Q: What is the target?

A: It is TraM, a transcriptional repressor from Brucella cytisi, and the binder is a nanobody. All structures and binding outcomes here are computed predictions, with no assay behind them.

Q: Here are the sequences, each numbered consecutively rather than by an antibody scheme.

Target: MRSENDTDLATVIRPLIGLTQDLRLATLENIVIDAIRHHRDLVNKSDALFQSLPEECRSGQTTDNPEYVEYIKSAIDMHTHMSGLTTLLGVLGYVPDVN

Starting nanobody: QVQLVESGGGLVQAGDSLRLSCAASGRTFSEFSMGWFRQALGKEREFVAVILPYDGGTYYTDSVKGRFTISRDNAKNTVYLQMNSLKPEDTAVYYCARGLFSDDLFPEHPSLYQYWGQGTQVTVSS

In silico complex, binder last:
Amino acid sequence: MRSENDTDLATVIRPLIGLTQDLRLATLENIVIDAIRHHRDLVNKSDALFQSLPEECRSGQTTDNPEYVEYIKSAIDMHTHMSGLTTLLGVLGYVPDVN
Amino acid sequence: QVQLVESGGGLVQAGDSLRLSCAASGRTFSEFSMGWFRQALGKEREFVAVILPYDGGTYYTDSVKGRFTISRDNAKNTVYLQMNSLKPEDTAVYYCARGLFSDDLFPEHPSLYQYWGQGTQVTVSS
């Protein structure tokens, strides 16, 4: 029952905002740095799974293929995490430098 | 795995136009923001333009608004930067980058881009 893939922004934003709005700036910044790094890992995983798919899976003909399902799960994880990261960046108010 | 390759740079005169291309290998970029950055000699890399996925729009740094246009062709997995009315100040190495984000929150910060091309040189003489 999810709305559009901004992850029902009002709902997600409120719980994450309440959870983090009273944190000291340095603590929140470290949480965001970790979240950026974690997101990079999710993107790398999704890219790797997509690139390993057989050609017929990419055409959508075999959507029940276990490899395709694993790719879809990874993409869901990636997009869901990005919505949370976007909310935290809004609370922090800037993007920290991350190596 | 994911590779970005820029092309279309060169030496031109002020007032000329150039079109840069950035071809991506691997996964289609239609799910990701794609950006252009540039770095002039002795300067920090600076944001130029971004195109968001799913018709989310485009954004430009102020110094290029009205002169540069970012666009994409999902069928070719390619993003373009059309640069009109070039000025000597536009001289730089131009880099294509694939972003981590899908909206316009802080699109200018390099920490939100994961993959980068090797760059293509644009030189604008007076």

Where is the site?

A: It spans the target's helical stretches from I36 to Q51 and M78 to G90, plus loop residues T7 to A10 and G93 to V98. The nanobody reaches it mainly through CDR3 and CDR1. Each design is compared with the reference, the best so far, which is initially the starting nanobody.

Q: Is S102D, in CDR3, likely to gain or lose affinity?

A: Likely neither. Serine has no steady target contact, and aspartate only grazes the target's H79 and M82. The binder's E31 loses its hydrogen bond to H79 at no evident net cost. The reference stays.

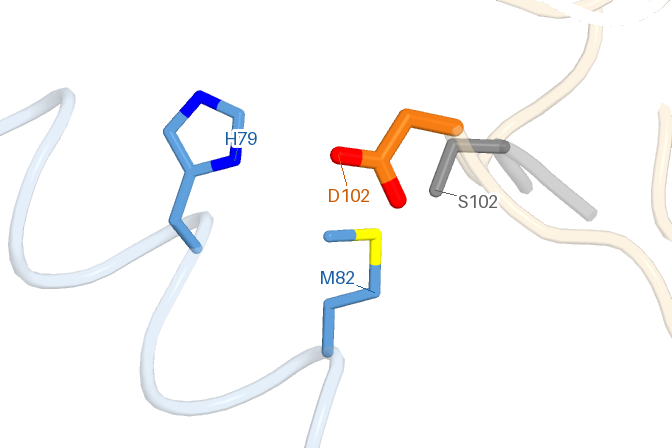
S102D beside target H79 and M82, with the old side chain gray, the new one orange and target residues blue. In every panel, a dashed line is a polar contact in that particular model; a bond that most other predictions lack is treated as absent in the text.

Q: Is F32V, in CDR1, predicted to improve on the reference?

A: No, it is a predicted step backward. Phenylalanine rests against the target's M78, while valine makes no lasting contact, probably because it is too short. The bond from binder E31 to target H79 also goes. F32 is kept.

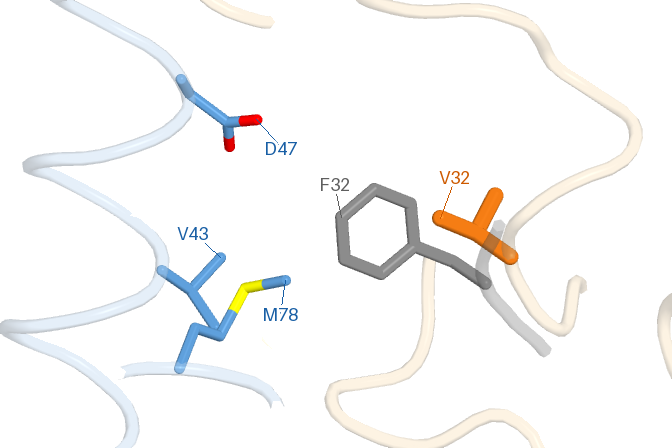
F32V with target V43, D47 and M78.

Q: Is the CDR3 variant L112Y expected to bind more strongly?

A: No, far more weakly. Leucine nestles against the target's L89 and V95, and with tyrosine the nanobody has no reliable placement. A larger ring with a polar hydroxyl may not fit this greasy spot. L112 stays.

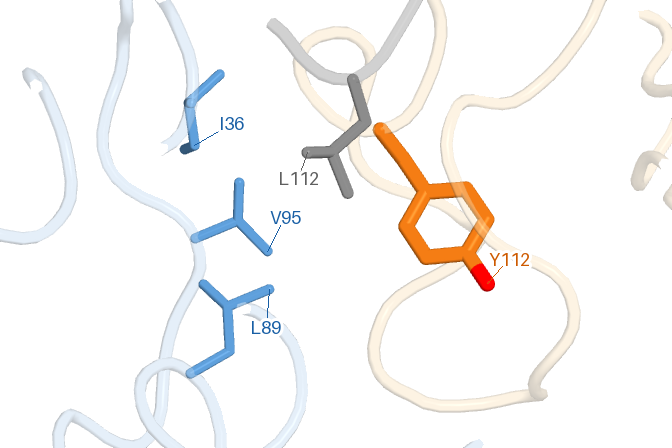
L112Y with target I36, L89 and V95.

Q: Is R98L, in CDR3, likely to make the binder stickier?

A: No, likely much less sticky, so it is dropped. Arginine forms a salt bridge with the target's D47, and the leucine variant yields no trustworthy complex. A hydrophobic group may suit this charged neighborhood poorly, though that does not show the bridge itself is required.

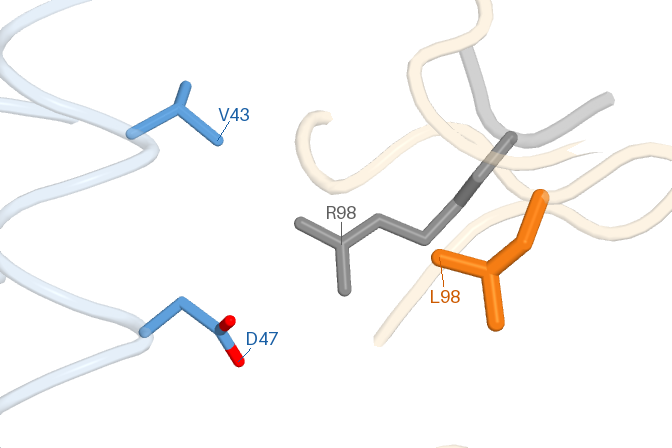
R98L with target V43 and D47.

Q: Does L105F, in CDR3, improve predicted binding?

A: It is neither better nor worse. Leucine lies against the target's T86 and L89, while phenylalanine holds only L89. The ring seems tolerated without adding anything, and the reference is unchanged.

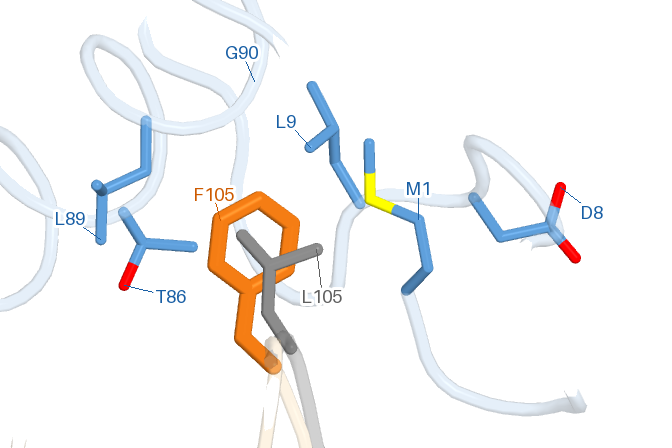
L105F with nearby target residues, including T86, L89 and G90.

Q: Should L100F, in CDR3, gain or lose affinity?

A: It is likely to gain, and becomes the reference. Leucine touches the target's H39 and R40, with a backbone hydrogen bond to H39. Phenylalanine gives up that bond but also reaches I36, V43, M82 and L85, suggesting that it better fills a largely hydrophobic space between the helices.

Elsewhere, binder D103 settles against target A10, binder F101 leaves target M82, and binder D104 comes close to the like-charged target D8.

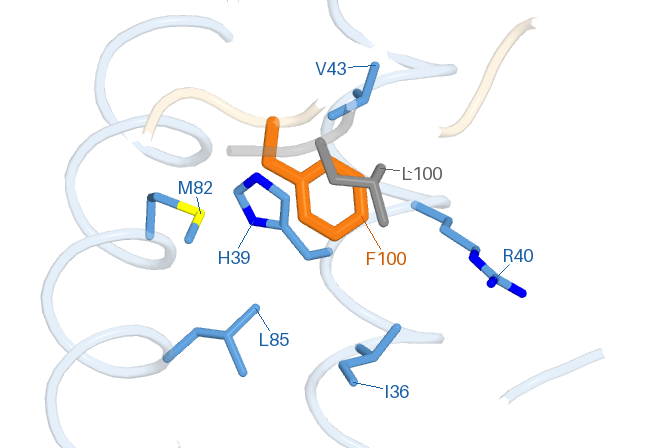
L100F among target I36, H39, R40, V43, M82 and L85.

Q: With F100 in place, is S102D a predicted improvement on the reference?

A: Yes, and it is carried forward. Serine skims the target's M82, while aspartate has no steady contact, so any benefit is presumably indirect. Binder D104 no longer sits near target D8, which may ease repulsion, although binder H109 loses its hydrogen bond to target D97. A substitution that was neutral earlier can thus matter in another background.

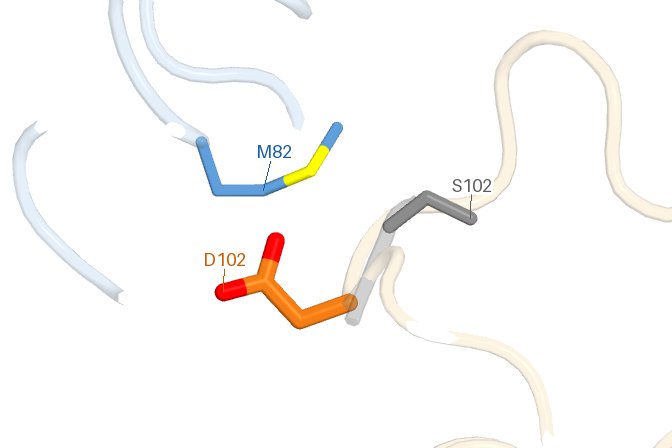
S102D in the F100 background, with target M82.

Q: Is H109Y, in CDR3, modelled as a stronger binder?

A: No, as a much weaker one. Histidine donates a hydrogen bond to the backbone of target V95 and lies against V95 and D97. Tyrosine retains only the packing on V95. Binder D103 and L105 also lose target L9 and L89, respectively, so the longer ring may displace the loop. H109 remains.

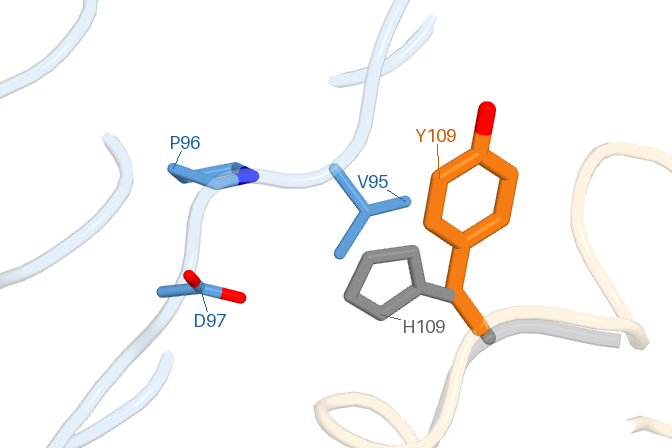
H109Y with target V95, P96 and D97.

Q: Are R98S, F100L and L112I together, all in CDR3, likely to make it stickier?

A: No, likely far less sticky, and none is kept. Serine loses the salt bridge to target D47. At 100, the ring's contacts with target H39 and M82 give way to leucine's with V43 and M78, plus a backbone bond to H39. Isoleucine holds target V95 but loses L89.

Binder D103 also leaves target L9, and binder S111 loses its bond to the target's V98 backbone. Undoing the helpful L100F plausibly contributes, but the blame cannot be divided.

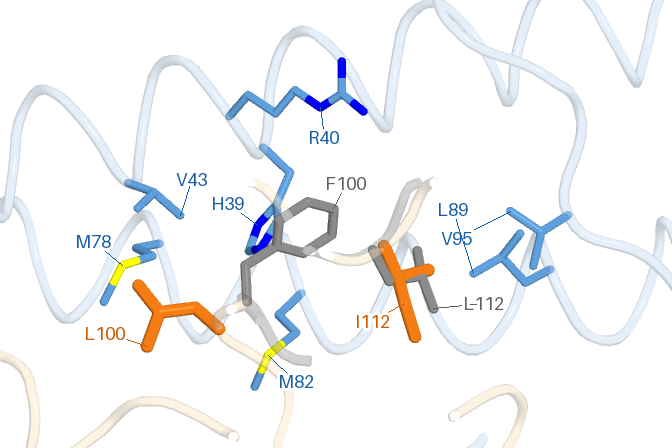
F100L and L112I with target residues including H39, M82, L89 and V95.

Q: Does G56W, in CDR2, represent a predicted improvement in binding?

A: No, a large regression, so glycine stays. It only brushes the target's L9, and with tryptophan no dependable complex emerges. The contacts say little about why; the ring may crowd the interface, or the loop may need glycine's flexibility.

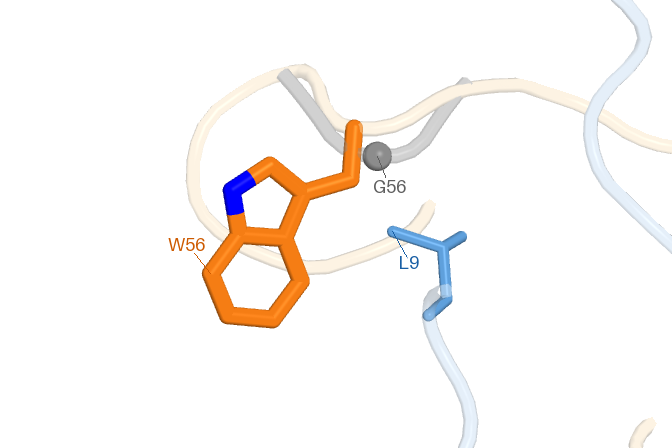
G56W laid onto the earlier design's pose, with target L9.

Q: Is G26R, in CDR1, likely to gain or lose affinity?

A: Affinity probably holds. Glycine grazes the target's F50 and Q51, whereas arginine packs against Q51 and hydrogen-bonds to it. Binder Y115 also gains packing on target D47. The cost of ordering a long, flexible side chain may offset these contacts. The reference stands.

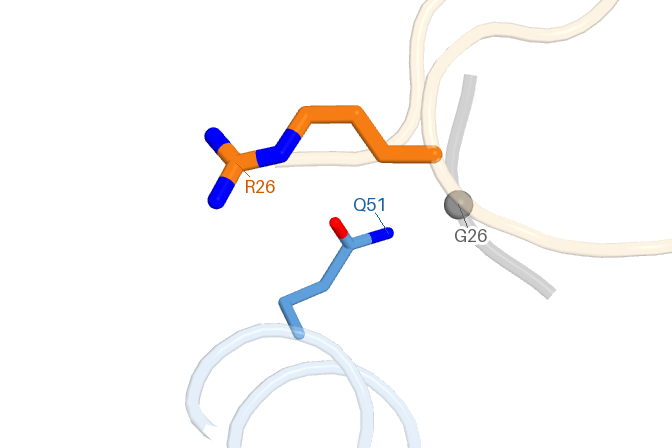
G26R with target Q51.

Q: Is T58D in CDR2, with R98N and D104N in CDR3, predicted to beat the reference?

A: Yes, and all three are carried forward. Position 58 has no steady contact before or after, and N98 gives up the salt bridge to target D47, showing that it is dispensable here. D104 only skims the target's R2, S3 and L9, while N104 packs on L9 and hydrogen-bonds to its backbone.

Binder G26 gains a backbone bond to target Q51, and binder F32 and F101 gain target H79 and M82, respectively, while binder R27 leaves target F50. A neutral amide plausibly suits the loop bearing target D8, but no substitution can be credited alone.

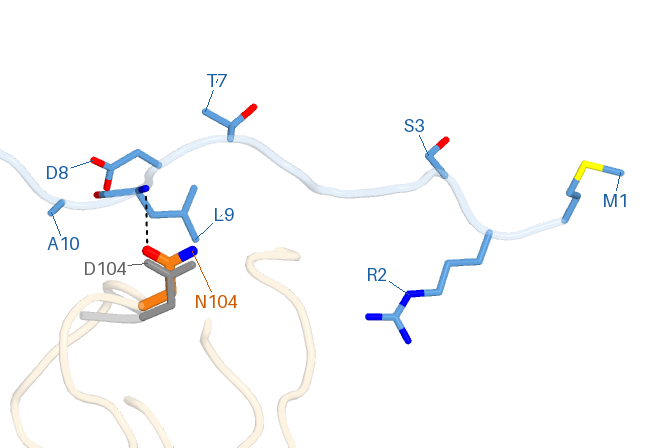
D104N with target residues including R2, S3, D8 and L9.

Q: Is D55N, in CDR2, expected to bind more strongly?

A: No, about as well. Neither side chain has a steady target contact, which may be why removing the charge matters little. The reference keeps D55.

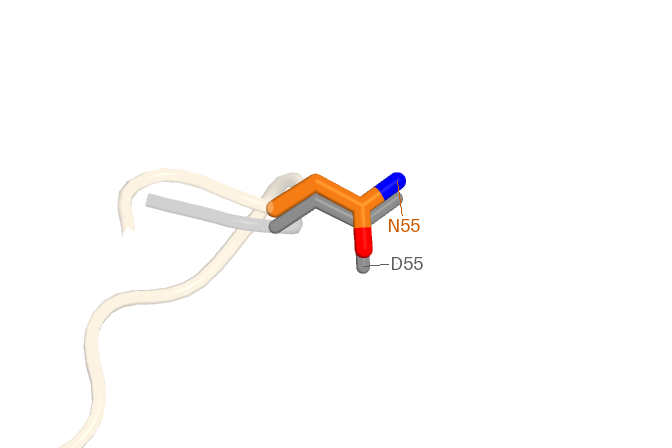
D55N, with no target residue close enough to be drawn.

Q: Are E31T in CDR1, D55L in CDR2 and N104I in CDR3 likely to make it stickier together?

A: No, likely much less sticky, and the set is discarded. In the reference, E31 hydrogen-bonds to target H79, N104 bonds to the backbone of target L9, and D55 has no steady partner. The variant cannot be placed with confidence. Isoleucine's side chain cannot replace the amide's bond, but any of the substitutions could contribute.

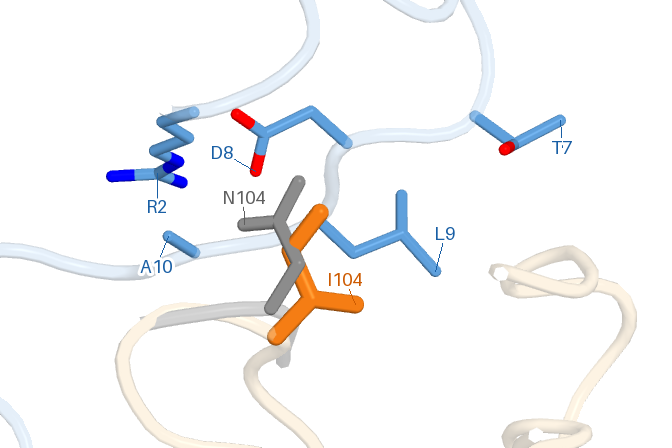
N104I with target R2, T7, D8, L9 and A10.

Q: Does F101H, in CDR3, improve predicted binding?

A: No, it is a regression. Phenylalanine presses against the target's M82, which histidine hardly reaches, and binder N104 loses its bond to the target's L9 backbone. A smaller, more polar ring seems a poorer partner for methionine. F101 stays.

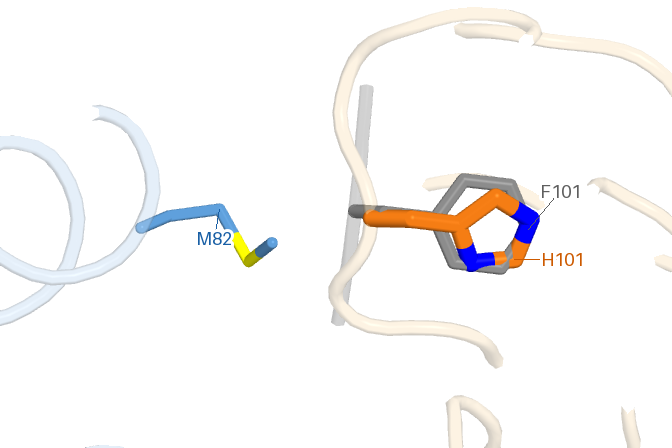
F101H with target M82.

Q: Should T28Y and E31S in CDR1, with L105M in CDR3, gain or lose affinity?

A: They are likely to lose it, and are not adopted. Position 28 goes from grazing target F50 to packing on target Y71, S31 loses the bond to target H79, and position 105 trades target L89 for A10.

Binder R27 regains target F50, but binder Q1 and G26 lose their backbone bonds to target Q51, and binder V2 leaves target D47. The losses appear to outweigh the gains, with no single cause isolated.

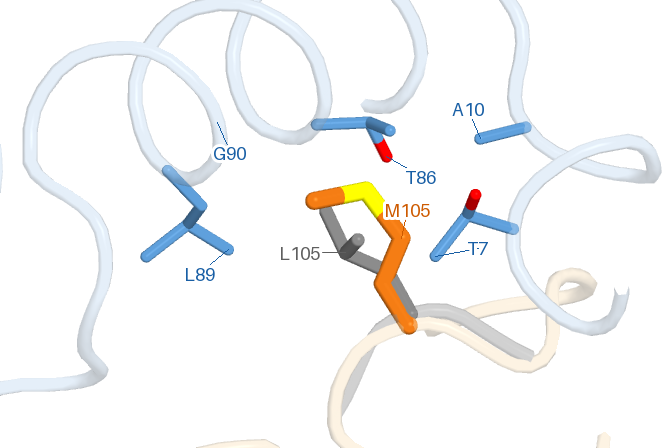
L105M with target residues including A10, T86 and L89.

Q: Which design is best overall?

A: The one carrying T58D, R98N, L100F, S102D and D104N. It is predicted to bind far better than the start, with a confidently modelled interface.

Final nanobody: QVQLVESGGGLVQAGDSLRLSCAASGRTFSEFSMGWFRQALGKEREFVAVILPYDGGDYYTDSVKGRFTISRDNAKNTVYLQMNSLKPEDTAVYYCANGFFDDNLFPEHPSLYQYWGQGTQVTVSS

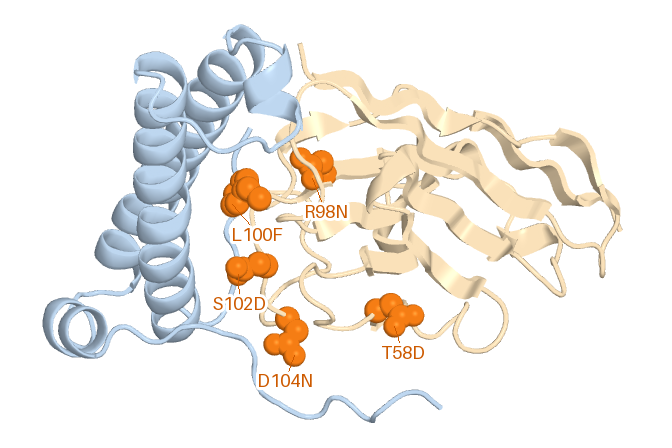
The final complex, with the target pale blue, the binder pale orange and side chains that differ from the start as orange spheres.

Q: What does this target want from a binder?

A: The predictions favor phenylalanines at binder positions 32, 100 and 101, covering the target's M78, H79, H39 and M82. They favor leucine at binder 112 against target L89 and V95, leucine or phenylalanine at binder 105 against L89, and histidine at binder 109 bonding to the V95 backbone. Asparagine at binder 104 fits beside target L9, though its benefit appears only in combination.

Other binder contacts persist without being tested by substitution: F106 on the target's L89 to V95 patch, S111 and Q114 at target R40, and R27 and Y115 at target D47.

The predictions disfavor tyrosine at binder 109 or 112, tryptophan at 56, leucine at 98, valine at 32 and histidine at 101. Overall, they favor well-fitted hydrophobic packing on the helices and hydrogen bonds to the backbone of the target's loops.